# Shaping a minibinder against a PTS sugar transporter subunit

The target is subunit IIB of a PTS sugar transporter from Aerococcus christensenii, and the binder is an 82-residue miniprotein. Every structure and binding outcome here comes from computation, not experiment.

Target sequence: MIHIILACAAGMSTSMLVTQMQKAAKTQEEEVSIRAISTSEIDHVVATEKVDLILLGPQVKYQEKTIKERVQSQGVPVAVIAMSDYGRMDGKAVLKAALQMIKG

Starting binder: QSKREKIEEAREFAKLILRVYAKHAPKDAETFEFVEEFEIKDGDKVYSVTIKERFPKKDLKKGEKKIDEIFEEVEKIFLKNQ

Here is the predicted structure of the unmutated complex.
């Protein structure tokens, strides 16, 4: 099972995107766990859970470099969700990009 | 990037997210509850703008105007002579 973490500031919009990604995963019969957290929770989550990819919401893009450095030793890739995909709640596009990054 | 440009980016992002809420509100809902936190980085400091408001689904201009008012107040806080 693939484990994807979305991290952003507080708010319901990230949960909406998670829901859209989960719907796309079910339709495509992908076994994924997709969960939203605050960026402040990243260190704890990657230390205690299996994480295959961290996706950052666009408004926390400024944290990308720092977060990549903090999780580099655990081999967890980090990417920023495209503003257009976030604004459209395009769960299918976000999931496709995420799986490409994980599966190579 | 100036403080004003960062505030404007957060304001425009807030309006984009408002449209997301309206699109995903239940079909027969007249209003939706908008609950979001927007971050504005100013040097080493991060300021949070929390919006928790109920907006009409069919008149998004009212919601956008309220977001404008909130961010205008944020800009006043950042002005020296405010």
């Amino acid at each position: 099972m693939i484990h994807i973490i979305l991290a952003c500031a507080a708010g319901m919009s990230t949960s909406m995107l998670v829901t859209q990604m989960q719907k796309a995963a079910k339709t495509q019969e992908e076994e994924v766990s997709i969960r939203a957290i605050s960026t402040s929770e990243i260190d704890h989550v990657v230390a205690t859970e299996k994480v295959d990819l961290i996706l950052l919401g666009p408004q926390v893009k400024y944290q990308e470099k720092t977060i990549k450095e903090r999780v580099q030793s655990q081999g967890v890739p980090v990417a920023v969700i495209a503003m257009s995909d976030y604004g459209r709640m395009d769960g299918k596009a976000v999931l496709k990009a995420a799986l490409q990054m994980i599966k190579g | 990037q100036s403080k004003r440009e960062k505030i404007e980016e957060a304001r425009e992002f807030a309006k984009l997210i408002l449209r997301v809420y309206a699109k995903h509100a239940p079909k027969d809902a007249e209003t939706f509850e908008f609950v979001e936190e927007f971050e504005i980085k100013d040097g080493d400091k991060v300021y949070s703008v929390t919006i928790k408001e109920r907006f009409p689904k069919k008149d998004l201009k009212k919601g956008e105007k309220k977001i404008d008012e909130i961010f205008e107040e944020v800009e006043k806080i950042f002005l020296k002579n405010q």

The site spans three stretches of the target, around A9–M16, P58–Y62 and M83–M89. The binder's first helix lays mostly hydrophobic side chains across them, while its first strand forms backbone hydrogen bonds with target A10 and M12. All substitutions are in the binder, and each variant is built on and compared with the best design so far.

## 1. F13V and V20Y

Within the binder, this change greatly decreases predicted affinity. V13 still reaches target P58 and M83, but loses the phenylalanine's contacts with Q59 and Y86. Y20 gives up target G87 for M16 and a hydrogen bond to Q20. Valine may underfill its space, or tyrosine may crowd the helix.

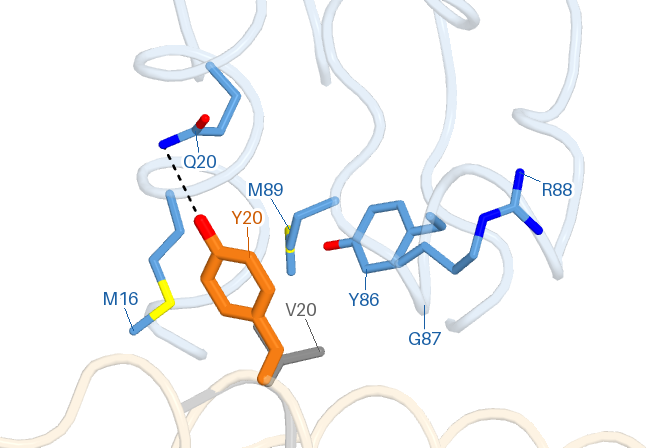
V20Y near target M16, Q20, G87 and M89, with the old side chain gray, the new one orange and target residues blue. In every panel, a dashed line is a polar contact in that particular model; only those that persist from model to model count as bonds in the text.

## 2. F13L and V20S

In a word, the prediction for this pair is better. Leucine lets go of target Y86 but retains P58, Q59 and M83. Serine stays against target M89 and hydrogen-bonds to the G87 backbone, suggesting that a small polar group suits this spot. Both substitutions carry forward.

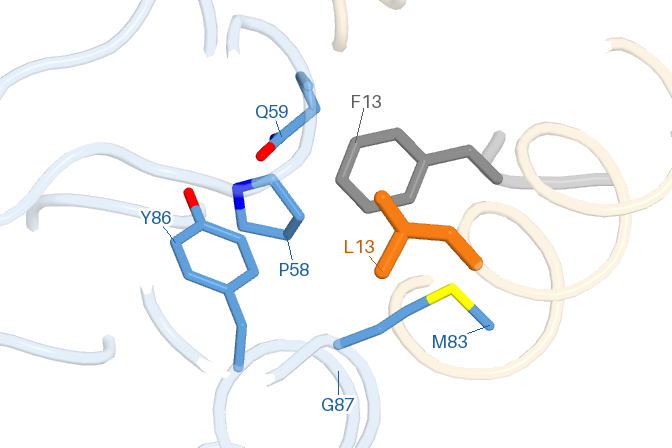
F13L beside target P58, Q59, M83 and Y86.

## 3. K6Q, E39Q, I40L and V46I

These substitutions make modelled binding stronger. Q6 and I46 settle against target Y62, which their predecessors only grazed, while position 40 stays peripheral. Q39 preserves the hydrogen bonds to target Q59 and Q63, and binder Q1 gains bonds to target K61 and Y62. Fuller engagement of that tyrosine may explain the gain, and all four are kept.

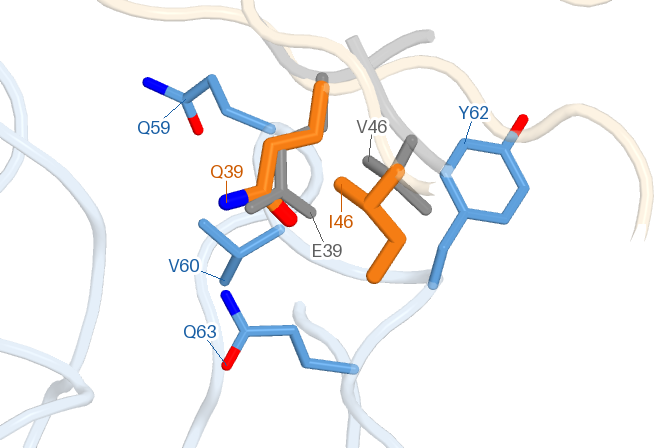
E39Q and V46I near target Q59, V60, Y62 and Q63.

## 4. Q39L and K41R

Set against the best design so far, this variant is a weaker predicted binder. Leucine has no side-chain amide, so the hydrogen bond to target Q63 disappears. R41 adds a bond to the backbone of target Y62, but binder I46 leaves that residue. The exchange appears unfavorable.

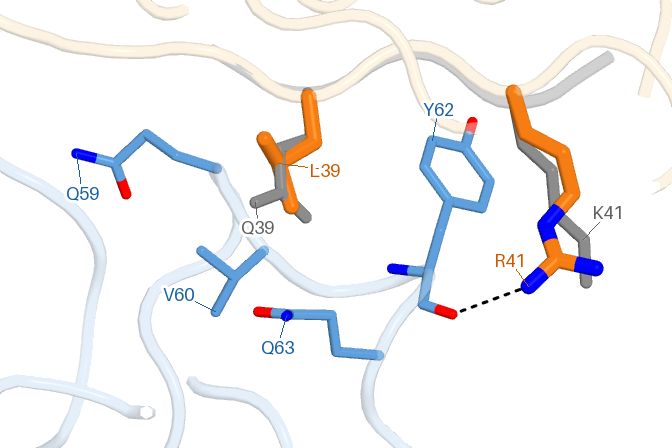
Q39L and K41R beside target Q59, V60, Y62 and Q63.

## 5. Q6H and L40M

This change seems to hurt computed binding. H6 adds a hydrogen bond to target Y62, and M40 only brushes it, as leucine does. Neither contact explains the decline, though binder Q1 losing its bond to target K61 may contribute.

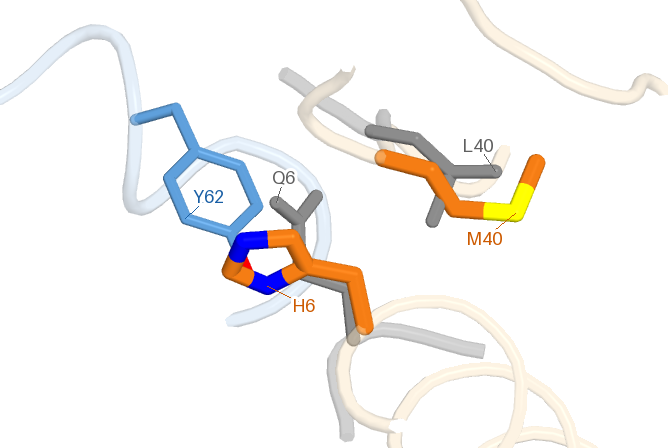
Q6H and L40M around target Y62.

## 6. E12D, L16H, E36K and F38Y

Together, these sharply lower the binder's expected affinity. Beforehand, E12, L16 and F38 touch target M83, G87 and Q59 respectively, and E36 hydrogen-bonds to target M12, S13 and Q59. The variant cannot be placed reliably on the target, so its contacts are unknown. Charge reversal at position 36 is one plausible cause.

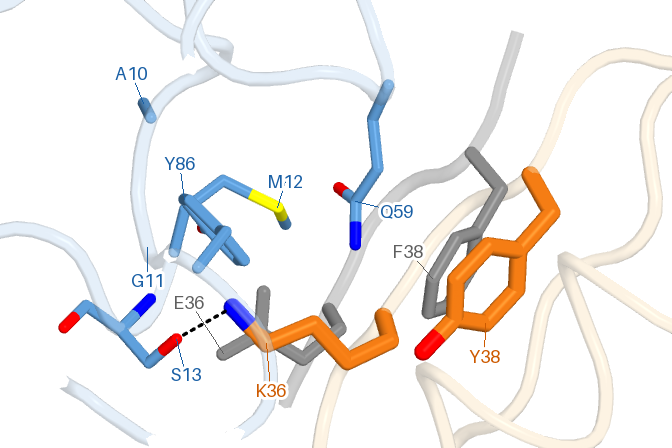
E36K and F38Y with target M12, S13 and Q59.

## 7. I17L and H24L

The predicted result, in one word, is better. L17 keeps target S13 and Y86 and adds G87, while L24 keeps target M16 and M89 and adds Q20. Leucine plausibly suits those nonpolar methionines better than histidine does. Binder V35 also gains a backbone bond with target M12, although binder Y21 and E36 lose their bonds to it. Both leucines carry forward.

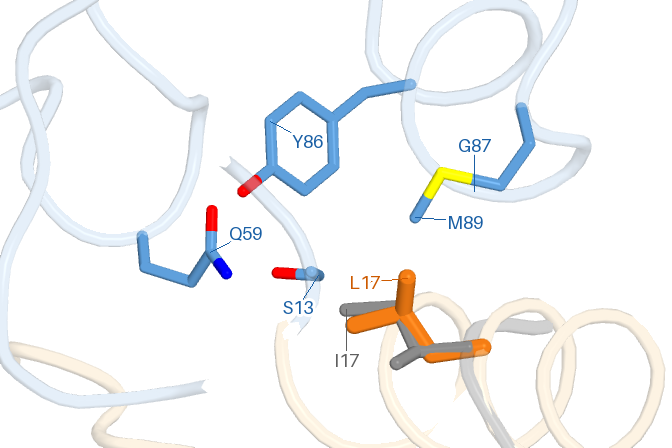
I17L beside target S13, Y86 and G87.

## 8. Q1D, S20L, E36N and F38T

This set makes predicted binding much weaker. D1 forms a salt bridge with target K61, and T38 still meets target Q59. However, L20 cannot supply serine's hydrogen bond to target G87, and the shorter, neutral N36 loses the bonds to target S13 and Q59. These polar losses probably outweigh the new charge pair.

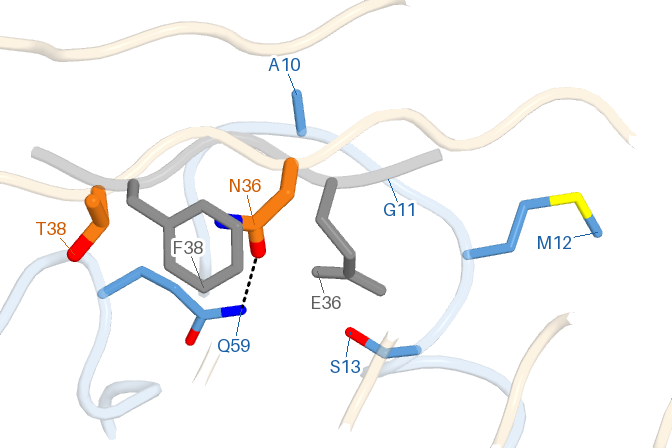
E36N and F38T near target M12, S13 and Q59.

## 9. E12R and V35G

Compared with the best design so far, this variant is expected to bind more weakly. R12 makes fuller contact with target M83. G35 retains the backbone bond with target M12 but loses valine's packing against G11 and M12. Glycine may also loosen the strand, since binder Q39 loses its backbone bond with target Q59.

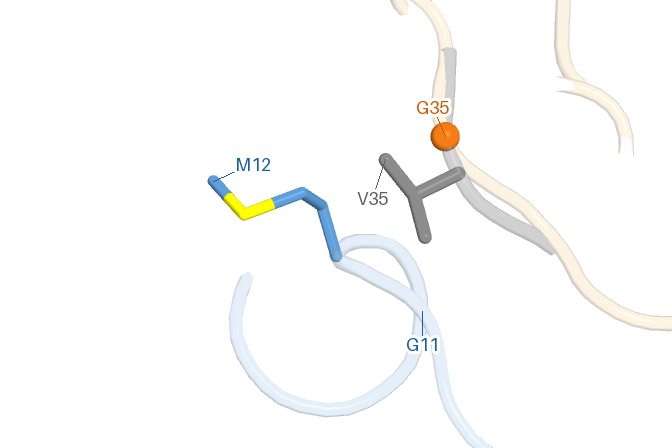
V35G beside target G11 and M12.

## 10. L13M, Y21F, V35I and E37P

This combination seems to hurt modelled binding badly. M13 loses target Q59, I35 loses target G11, and F21 adds target S13. P37 remains against target A9 and A10 and gains a backbone bond to Q59, but the hydrogen bonds to A10 vanish. Proline lacks a backbone NH, which may make it a poor partner for this loop.

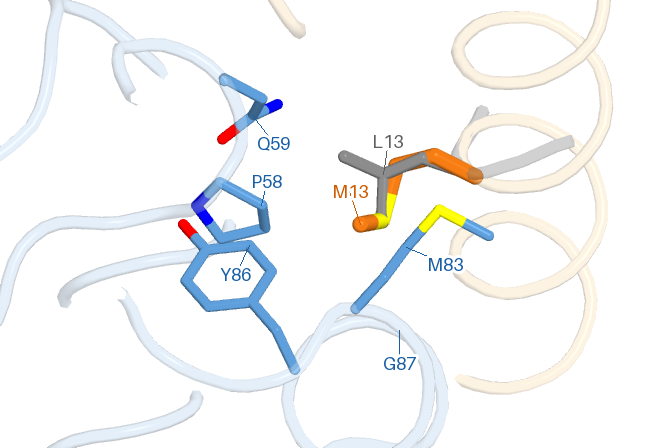
L13M near target P58, Q59 and M83.

## 11. E9Q and E37D

This change decreases the binder's computed affinity. Neutral Q9 cannot maintain the salt bridge with target K61 and merely skims M83. D37, shorter than glutamate, still touches target A10 but no longer hydrogen-bonds to it. Either loss could matter, conservative as both substitutions look.

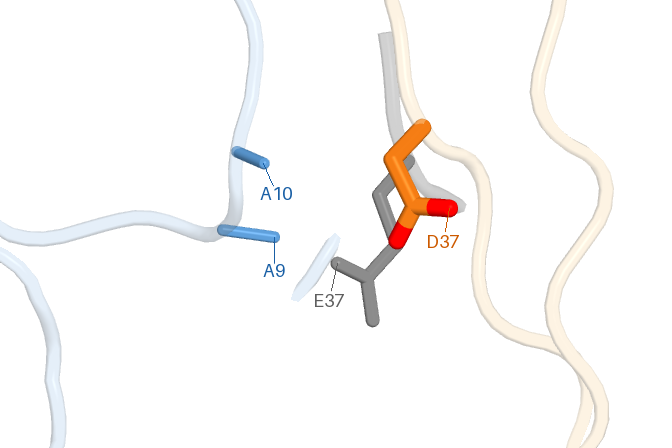
E37D beside target A9 and A10.

## 12. Q1M and E36R

Summed up briefly, the prediction is far worse. M1 loses the hydrogen bonds to target K61 and Y62 and finds no stable partner. R36 retains a bond to the backbone of target S13 and reaches Y86, but loses the S13 side chain and Q59. Arginine donates hydrogen bonds where the target appears to prefer an acceptor.

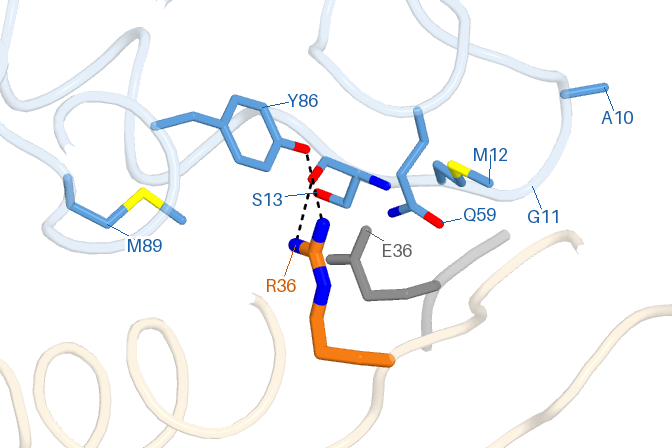
E36R among target S13, Q59 and Y86.

## 13. L13M and E37V

This pair makes predicted binding weaker. M13 touches the same target residues as leucine. V37 rests against target A9 and A10 but loses the hydrogen bonds to A10, as proline and aspartate do. That recurring loss points toward position 37, though a cost from methionine cannot be excluded.

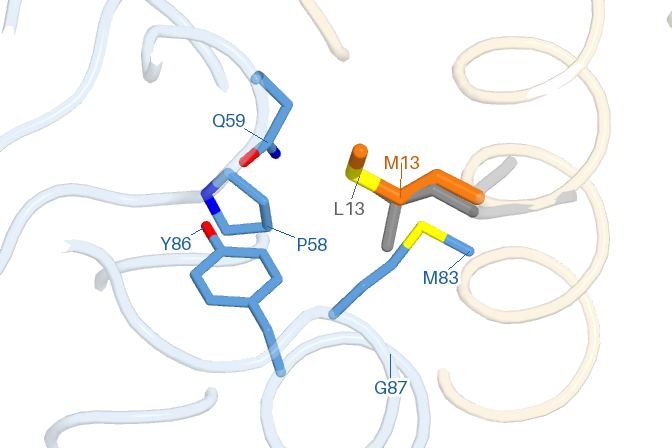
L13M with target P58, Q59, M83 and Y86.

## 14. S20R and L24V

Against the best design so far, this variant is a weaker binder in the model. R20 keeps target M89 but loses the bond to G87. The shorter V24 holds only target M16, giving up Q20 and M89. This end of the helix seems to want a small residue at 20 and more reach at 24.

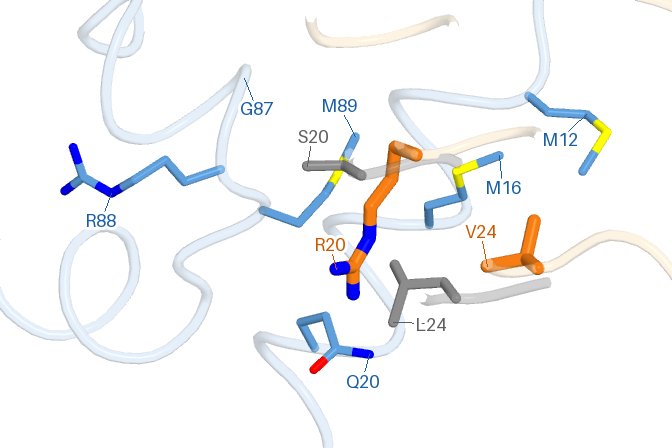
S20R and L24V near target M16, Q20, G87 and M89.

## 15. L13I and L17H

This change seems to hurt predicted binding greatly. I13 trades target Q59 for Y86. H17 keeps leucine's partners and adds target M89 and a bond to the G87 backbone, so its contacts alone do not explain the result. Binder Q1 and Q6 lose their hold on the target's K61–Y62 patch, suggesting that the helix shifts.

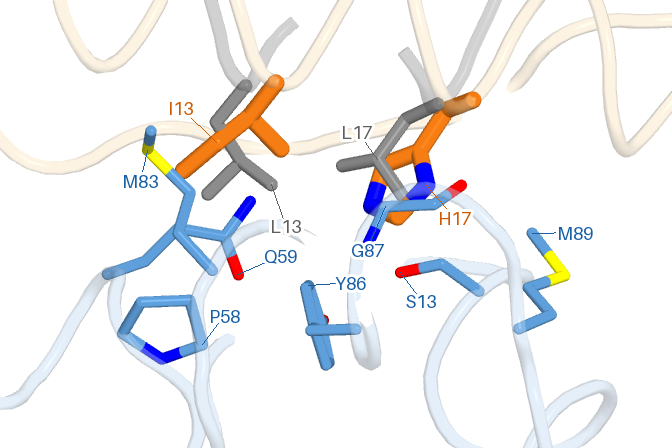
L13I and L17H among target S13, P58, Q59, Y86 and G87.

## 16. L17R and E36D

Within the binder, these substitutions greatly reduce expected affinity. R17 bonds to the backbone of target S13 but brings a charge beside Y86 and M89. D36 keeps a bond to target Q59 yet loses S13, suggesting that negative charge is insufficient without glutamate's length. Binder Q1 and Q6 again lose their contacts.

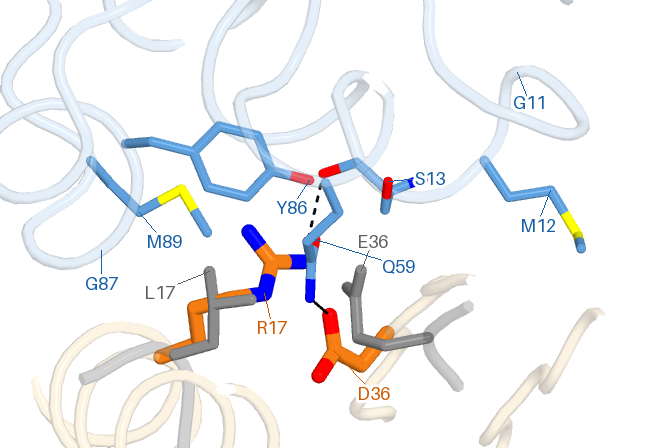
L17R and E36D near target S13, Q59, Y86 and M89.

## 17. E9L, E12D, E36F and L40Y

In short, the computed outcome is much worse. L9 exchanges the salt bridge with target K61 for contact with M83, while D12 stays marginal and Y40 has no lasting contact. F36 cannot reproduce glutamate's hydrogen bonds to target S13 and Q59. Hydrophobic bulk appears to be a poor replacement for these polar links.

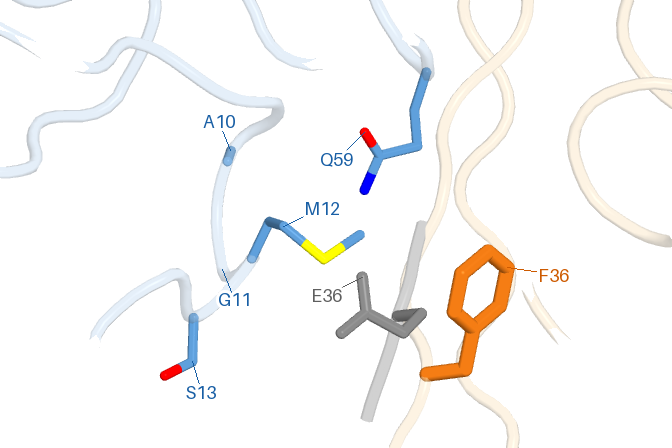
E36F beside target M12, S13 and Q59.

## The best design and what the target wants

Variant 7 is the best overall, with far better predicted binding than the start and a confidently modelled interface. It carries K6Q, F13L, I17L, V20S, H24L, E39Q, I40L and V46I.

Final binder: QSKREQIEEARELAKLLLRSYAKLAPKDAETFEFVEEFQLKDGDKIYSVTIKERFPKKDLKKGEKKIDEIFEEVEKIFLKNQ

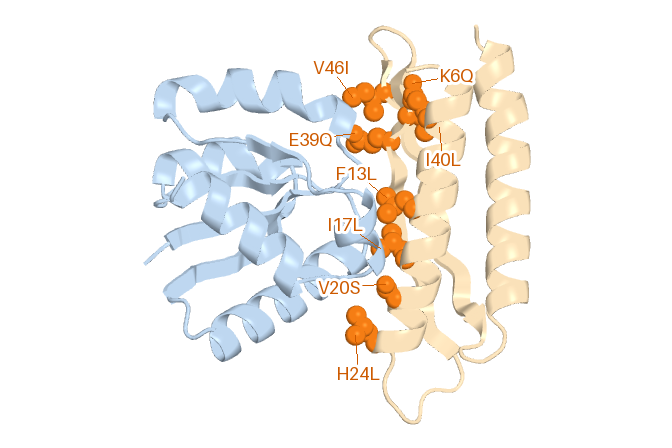
The whole final complex, with the target pale blue, the binder pale orange and side chains that differ from the start as orange spheres.

Because no substitution is tested alone, preferences at individual positions are inferences. On the binder's helix, the predictions favor leucine at 13 against target P58, Q59 and M83, at 17 against target S13, Y86 and G87, and at 24 against target M16 and M89. At binder position 20 they favor a small serine that bonds to the backbone of target G87.

On the binder's strand, the clearest preference is glutamate at 36, reaching target S13 and Q59: every variant replacing it fares far worse. Around it, the predictions favor valine at 35 against target G11 and M12, glutamate at 37 with its backbone paired to target A10, and glutamine at 39 bonding to target Q63. The target's K61–Y62 patch is best served by binder glutamines at 1 and 6, an acidic side chain at 9 and isoleucine at 46.

The predictions disfavor β-branched residues or methionine at binder position 13, polar or charged residues at 17, bulk at 20, glycine at 35, and substitutions that sacrifice the strand's hydrogen bonds, even when new contacts appear in return.